The target is TsaE from Bacillota, a protein involved in making the tRNA modification threonylcarbamoyladenosine. The site is one of its strands, together with the neighbouring loops and helices, and the binder is a 92-residue minibinder.

Target sequence: MKTIKVITKTALQTKQLAEKLAGFLFAGSLITLSGQLGAGKTTFTQGLGKGLNIKKNITSPTFTLLKTYQGDLPLYHIDAYRLEGLNQDLGFEEYIDADGVCVIEWSHFISDLLPKKRINIEINILEDDSRELLITANGKEYERILDKLCIQ

Starting binder: ESSKTRIEYLQVDDNVRLKITIIRDFEQRQIIYQITAITTDPETGQITVDIYLFVLKESEDPSKAIQEFDVGGYDATMTLEGDNPVIKLKPQ

Here is the predicted structure of the unmutated complex.
Amino acid sequence: MKTIKVITKTALQTKQLAEKLAGFLFAGSLITLSGQLGAGKTTFTQGLGKGLNIKKNITSPTFTLLKTYQGDLPLYHIDAYRLEGLNQDLGFEEYIDADGVCVIEWSHFISDLLPKKRINIEINILEDDSRELLITANGKEYERILDKLCIQ
Amino acid sequence: ESSKTRIEYLQVDDNVRLKITIIRDFEQRQIIYQITAITTDPETGQITVDIYLFVLKESEDPSKAIQEFDVGGYDATMTLEGDNPVIKLKPQ
Repeated sequence: MKTIKVITKTALQTKQLAEKLAGFLFAGSLITLSGQLGAGKTTFTQGLGKGLNIKKNITSPTFTLLKTYQGDLPLYHIDAYRLEGLNQDLGFEEYIDADGVCVIEWSHFISDLLPKKRINIEINILEDDSRELLITANGKEYERILDKLCIQ
Repeated sequence: ESSKTRIEYLQVDDNVRLKITIIRDFEQRQIIYQITAITTDPETGQITVDIYLFVLKESEDPSKAIQEFDVGGYDATMTLEGDNPVIKLKPQ
């Protein structure tokens, strides 16, 4: 397990970091995003989409659970915000293990469904309105991705 | 433990189909509307799936429940007549 910390000053920098990360991902990659409302989870997801050459705009409207996008790899964007407190099986779990890149916003609401091997990103808002991204890789393939991400 | 589920289908066009799953959850006193949009790209044959989730709590007025979303080249609006979903689609 490996953890790195990255500070971004702007939404563009957050997107650029995600775009760089996307270049190292593989079919079956899982990325989980946590952080308060407005921290930059969807901004990060948009950067991943750019790095995968996805042409459609990536958005997370209030009621979206899953959006799928076609790019160099398929992107499965899950927003688990509406799942808080629900006891129903809603049939989205197959996309977590699918042959593409799965990105999950608000993933703590579905912690029981998450494979241990993943990249987890916690996005914190700092006092100067910059962002702190705590990026944790669990699993050797994900650790190698973080090693590549750190090479400047 | 105690819920009732019904499923309705809407074929929008040759390439776009909606599966509407309506779950009445008696324990949590709510209705869950899950819209699964299945879109086929007419040029490549690729299938994509989008899922929208709308929860109406028993205390909420269904006549004020409006959900807007986008499906396979359509602007979609879901409203409720009682607890029945009504989906209106306009081509983009």

At the outset, the binder's fourth strand pairs backbone to backbone with the target around F63, L65 and L66, while other binder side chains reach the target loop from G85 to L90. All structures and binding effects here are inferred by computation, and none is an experimental observation. Each step makes substitutions in the parent sequence, meaning the best binder so far.

## Step 1: Positions 4 and 84

Binder residues K4 and N84, on the first and seventh strands, have no lasting contact with the target. Would K to E at position 4 and N to D at position 84 set this binder back?

Prediction: No, it is more like standing still. The new acidic residues do not engage the target either, which probably explains the indifference. The parent sequence stays.

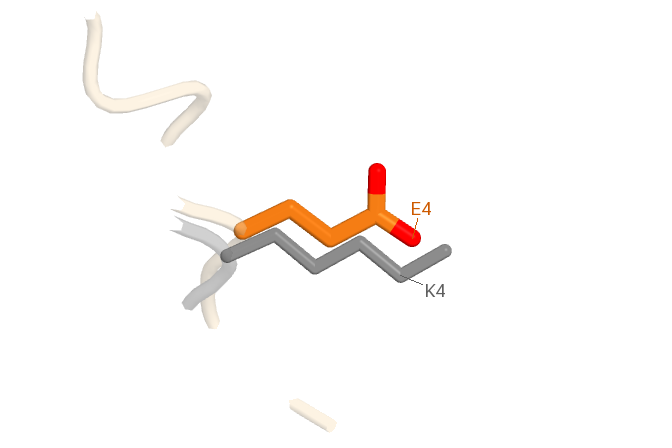
K to E at binder position 4, with the old side chain gray and the new one orange; target residues, otherwise blue, are too distant to appear. Dashes in these pictures mark polar contacts in a single prediction; a bond that most other predictions lack is treated as absent in the text.

## Step 2: Positions 34 and 79

On the binder's third strand, Q34 rests against target L90 and hydrogen-bonds to its backbone; binder T79 is off the interface. With Q to L at position 34 and T to S at position 79, is the complex more or less stable?

Prediction: More stable, and both substitutions are carried forward. L34 still meets target L90, without the hydrogen bond, while binder I32 loses touch with target L86. Leucine against leucine plausibly makes a better hydrophobic match, although neither substitution is tested alone.

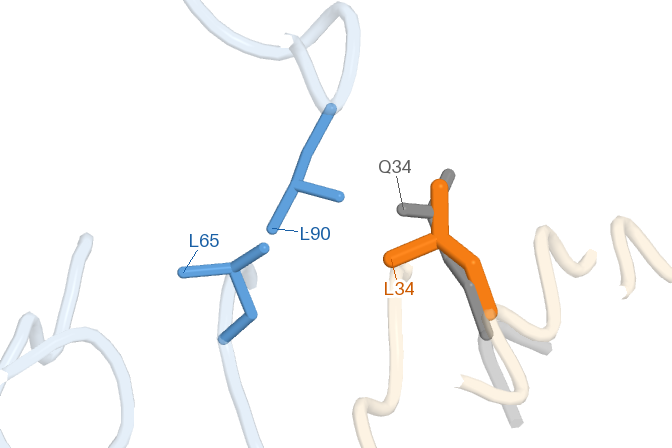
Q to L at binder position 34, with target L65 and L90.

## Step 3: Positions 28, 48 and 66

The binder's loop residue Q28 hydrogen-bonds to the backbone of target G85, its fourth-strand T48 touches target T68, and its I66 makes no steady contact. Is binding tighter or looser after Q to N at position 28, T to S at position 48 and I to V at position 66?

Prediction: Neither, really, so nothing is kept. The shorter N28 loses its hydrogen bond, while S48 gains one to target Q70. These changes may cancel, or each may matter little.

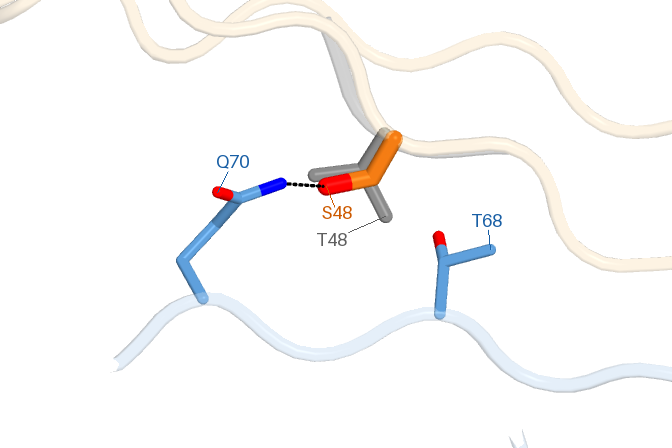
T to S at binder position 48, with target T68 and Q70.

## Step 4: Positions 28 and 48

Again we begin with binder Q28 at target G85 and binder T48 at target T68. Is Q to N at position 28 with T to D at position 48 a gain, a loss or neutral for binding?

Prediction: Neutral, and the parent sequence stands. D48 forms a salt bridge with target K56, but N28 disengages and binder D25 loses its hydrogen bond to target Q88, among other shifts. The new charge pair may only offset those losses.

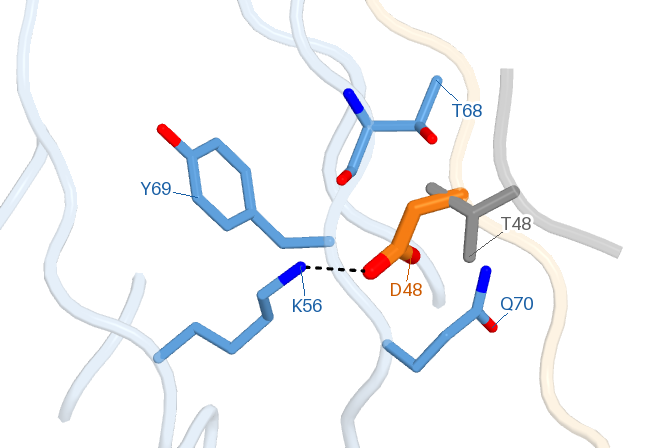
T to D at binder position 48, with target K56, T68, Y69 and Q70.

## Step 5: Positions 13 and 31

Neither D13 nor I31, on the binder's first and third strands, holds a target contact. Are D to S at position 13 and I to V at position 31 deleterious to binding?

Prediction: No, they are neutral, probably because the smaller replacements also stay off the interface. Neither is retained.

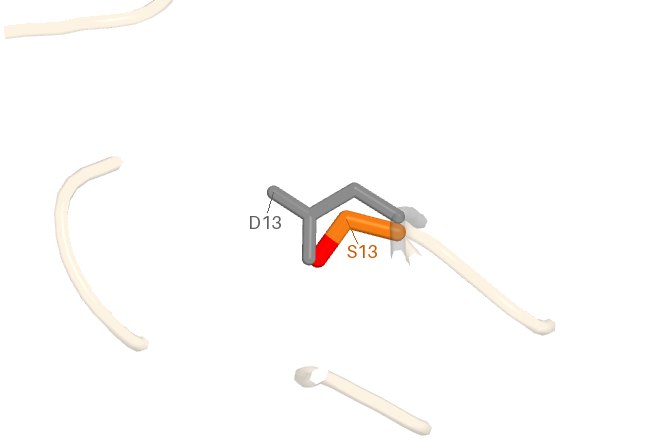
D to S at binder position 13, with no target residue near enough to draw.

## Step 6: Position 67

Q67, on the binder's fifth strand, lies against target F63. Would Q to W at position 67 be a move backward?

Prediction: No, a move forward, and W67 joins the parent sequence. It too lies against target F63, and its broad aromatic ring likely suits phenylalanine better than a polar amide does. Contacts also shift elsewhere: binder L53 now reaches target L86, and binder D25 replaces I23 against target Q88.

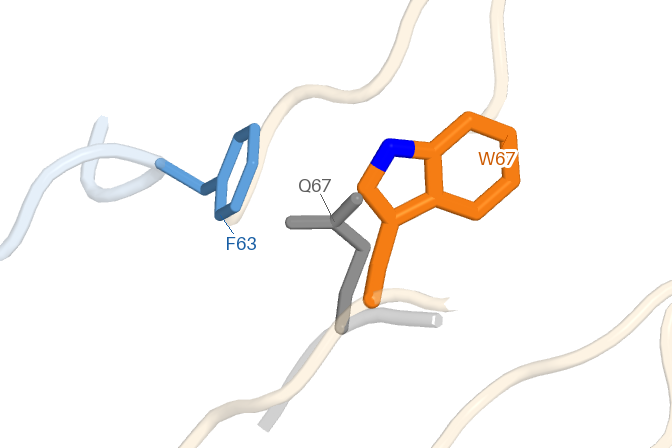
Q to W at binder position 67, with target F63.

## Step 7: Positions 10, 28 and 90

Binder Q28 now leans on target N87 and hydrogen-bonds to the target backbone at G85 and N87; binder L10 and K90 are off the interface. Would L to V at position 10, Q to E at position 28 and K to P at position 90 make the complex more or less stable?

Prediction: Less stable, so all are dropped. E28 only grazes target N87, and the hydrogen bonds are gone. Yet proline can disrupt a strand, here the binder's seventh, so we cannot pin the loss on glutamate.

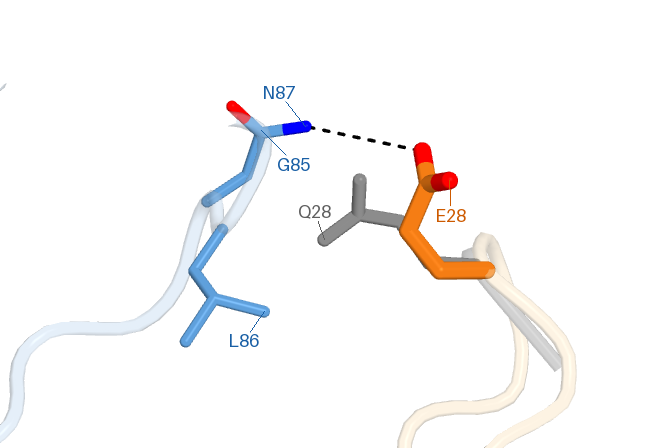
Q to E at binder position 28, with target G85, L86 and N87.

## Step 8: Position 47

I47, on the binder's fourth strand, hydrogen-bonds through its backbone to target Q70. Should we expect tighter or looser binding after I to T at position 47?

Prediction: Neither, really. T47 hardly reaches target Q70, which suggests that this contact contributes little. The parent sequence keeps isoleucine.

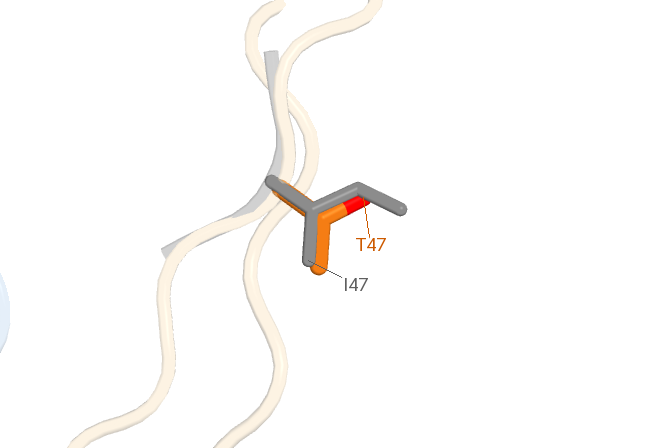
I to T at binder position 47, with no target residue near enough to draw.

## Step 9: Positions 47, 50 and 52

Along that strand, beyond the bond from I47 to target Q70, binder D50 makes a salt bridge with target K67 and a hydrogen bond to the backbone of target T68. Binder Y52 touches target T64 and hydrogen-bonds to target K67. How would you label I to T at position 47, D to E at position 50 and Y to F at position 52: gain, loss or neutral?

Prediction: Gain, and all three are carried forward. T47 keeps the backbone bond, E50 the salt bridge and F52 the contact with target T64, though both side-chain hydrogen bonds disappear. Since T47 alone is neutral, the benefit probably involves glutamate's longer reach, phenylalanine's easier burial, or both.

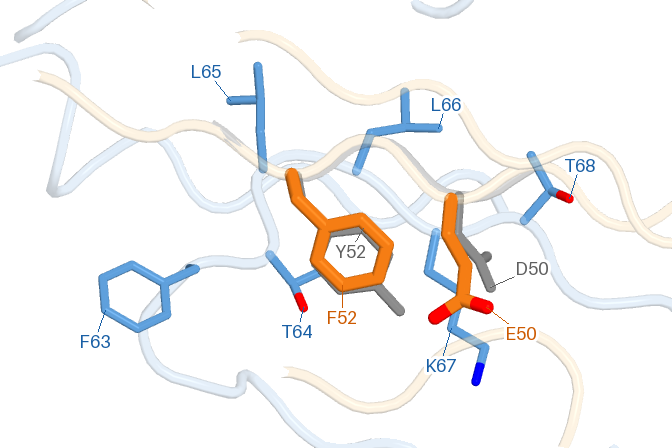
Y to F at binder position 52 and D to E at position 50, with target F63 through T68.

## Step 10: Positions 3, 23 and 49

Binder S3 and I23 skim target Q88, with I23 also near target L90, and binder V49 pairs its backbone with target T68. Is it deleterious to combine S to Y at position 3, I to W at position 23 and V to Y at position 49?

Prediction: Yes, severely, and the set is discarded. Y3 has no steady contact, W23 presses on target Q88, and Y49 adds packing against target T68 while keeping the pairing. These contacts do not explain the loss; perhaps the bulky rings strain the binder's sheet.

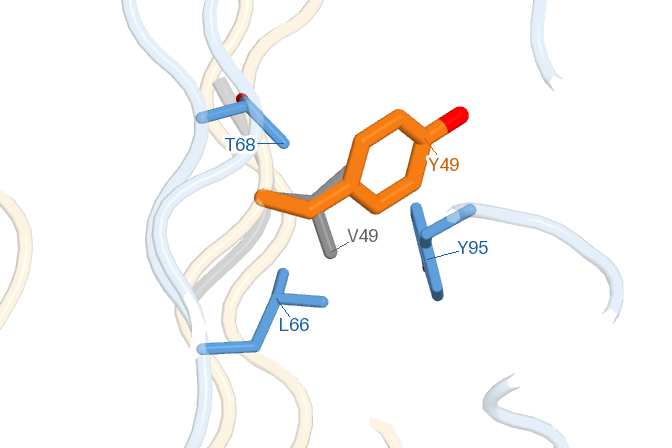
V to Y at binder position 49, with target L66, T68 and Y95.

## Step 11: Positions 25 and 32

D25 and I32, on the binder's second and third strands, both sit against target Q88, and D25 hydrogen-bonds to it. Would D to L at position 25 and I to T at position 32 be a setback?

Prediction: Yes, binding worsens greatly, and the parent sequence stays. L25 and T32 scarcely touch the target loop, and binder Q28 loses its hold there too. Leucine's side chain cannot hydrogen-bond and threonine offers less nonpolar surface, so together they likely release that loop.

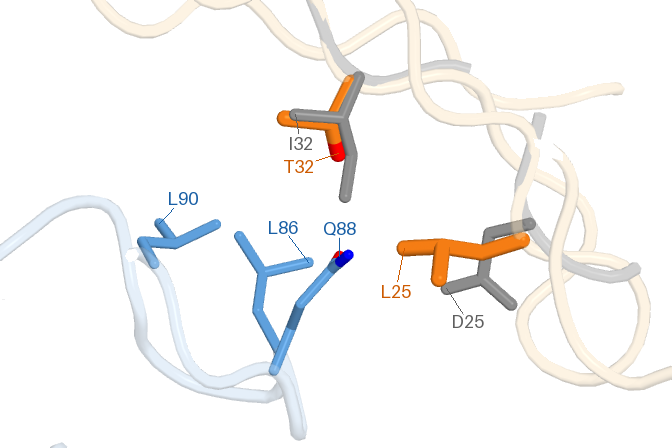
I to T at binder position 32 and D to L at position 25, with target L86, Q88 and L90.

## Step 12: Positions 25, 28 and 48

Binder D25 holds target Q88, binder Q28 holds target G85 and N87, and binder T48 now touches target K67. Is the complex more or less stable with D to E at position 25, Q to K at position 28 and T to S at position 48?

Prediction: Less stable, so none is kept. E25 merely brushes target Q88, K28 retains only the bond to target G85, and S48 grazes target T68. Position 25 may need aspartate's length as well as its charge, though the other substitutions could contribute.

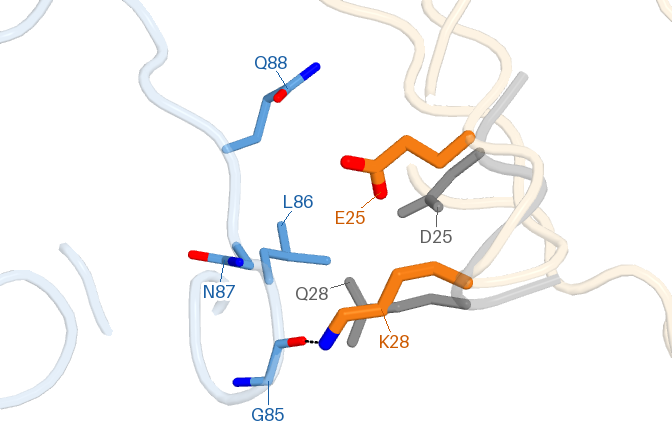
Q to K at binder position 28 and D to E at position 25, with target G85 through Q88.

## Step 13: Positions 50, 52 and 67

Binder E50, F52 and W67 meet target K67, T64 and F63, respectively. Is binding tighter or looser after E to D at position 50, F to Y at position 52 and W to Y at position 67?

Prediction: Looser, and the parent sequence stands. D50 and Y52 recover their earlier hydrogen bonds, and Y67 still meets target F63. As in step 9, those bonds seem to bring no net advantage, and the smaller ring at binder position 67 may also cost something.

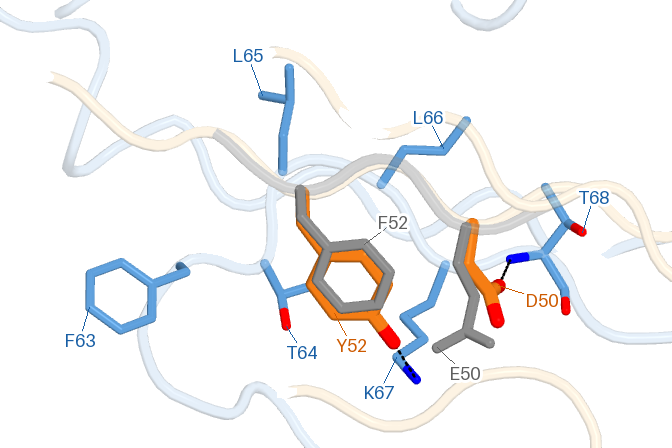
F to Y at binder position 52 and E to D at position 50, with target F63 through T68.

## Step 14: Positions 28, 49 and 85

Binder Q28 bonds to target G85 and N87, binder V49 pairs with target T68, and binder P85 is off the interface. Do Q to E at position 28, V to I at position 49 and P to V at position 85 count as gain, loss or neutral?

Prediction: Neutral, and they are not retained. E28 leaves the target loop, while I49 keeps the pairing and adds side-chain contact with target T68. Either the bonds from Q28 are dispensable or the other substitutions compensate.

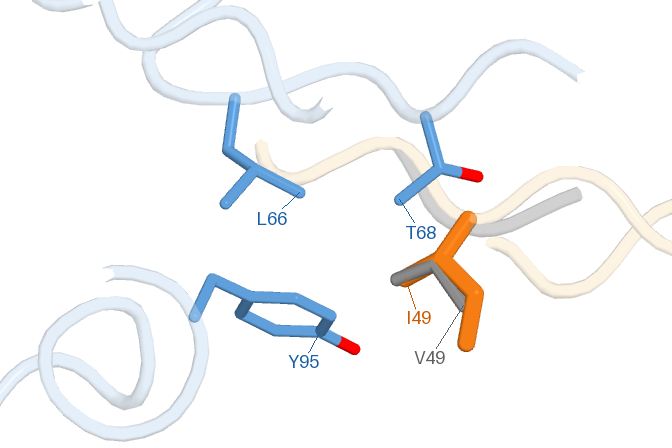
V to I at binder position 49, with target L66, T68 and Y95.

## Step 15: Position 54

F54, on the binder's fourth strand, nestles against target F63. Is F to Y at position 54 deleterious to binding?

Prediction: Yes, deleterious, so phenylalanine stays. Y54 keeps the same partner, and the contacts offer no explanation. One possibility is that its hydroxyl is partly buried without a hydrogen bond in return.

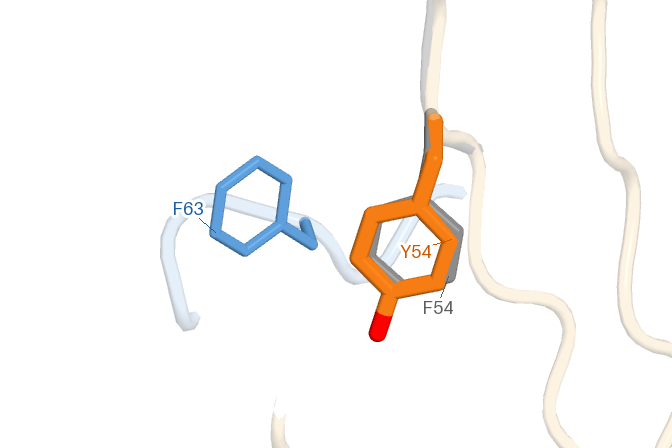
F to Y at binder position 54, with target F63.

## Step 16: Position 51

In the middle of that strand, binder I51 meets target L65 and L66 through both backbone hydrogen bonds and packing. Would I to V at position 51 take the binder backward?

Prediction: Yes, binding worsens, and isoleucine stays. V51 keeps the same bonds and partners, but with one carbon fewer it probably fills the space beside the leucines less well.

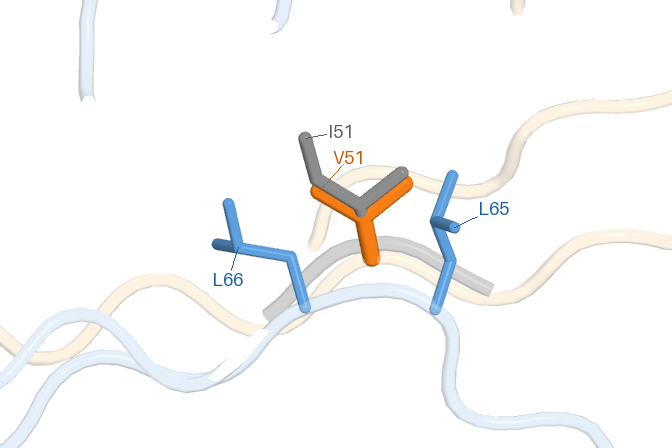
I to V at binder position 51, with target L65 and L66.

## Step 17: Positions 25 and 55

Binder D25 hydrogen-bonds to target Q88, and the binder's fourth-strand V55 touches target L86. With D to A at position 25 and V to W at position 55, is the complex more or less stable?

Prediction: Less stable, and both are dropped. W55 still meets target L86, but A25 hardly reaches target Q88 and binder Q28 loses its hydrogen bonds. A weakened polar network is a plausible cause, though tryptophan's bulk may share the blame.

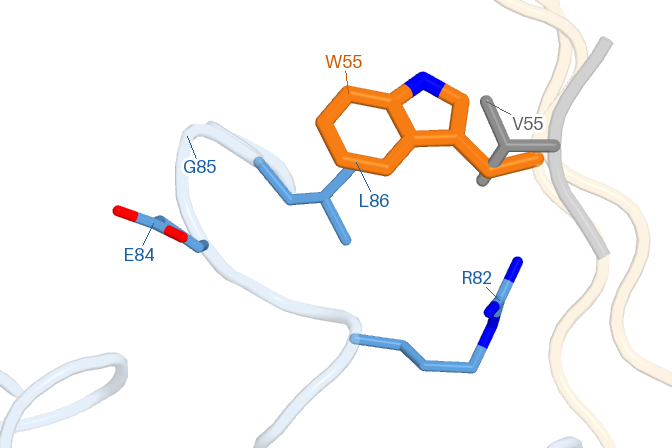
V to W at binder position 55, with target R82, E84, G85 and L86.

## What this target wants

The best design is the one from step 9, which is predicted to bind far better than the start. It carries L34, T47, E50, F52, W67 and S79.

Final binder: ESSKTRIEYLQVDDNVRLKITIIRDFEQRQIIYLITAITTDPETGQTTVEIFLFVLKESEDPSKAIWEFDVGGYDATMSLEGDNPVIKLKPQ

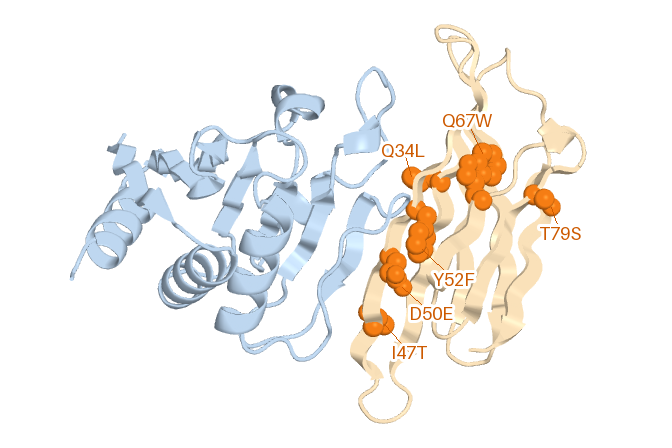
The whole final complex, with the target pale blue, the binder pale orange and the side chains that differ from the start as orange spheres.

The predictions favor a binder strand that pairs with the target backbone through positions 49, 51 and 53 and presents well-fitted hydrophobic side chains. Single substitutions give the clearest evidence: isoleucine over valine at position 51 against target L65 and L66, and, against target F63, phenylalanine over tyrosine at 54 and tryptophan over glutamine at 67.

Combined substitutions suggest leucine at 34 for target L90, glutamate at 50 for target K67, and phenylalanine at 52 for target T64. They also favor keeping binder D25 and I32 at target Q88, while the case for binder Q28 is mixed. Binder L53 and V55 cover target L86, though neither is tested alone.

The predictions discourage adding large aromatics at positions 3, 23 and 49 together, or stripping the contacts around target Q88. On the paired strand, they appear to reward a close nonpolar fit more than extra side-chain hydrogen bonds.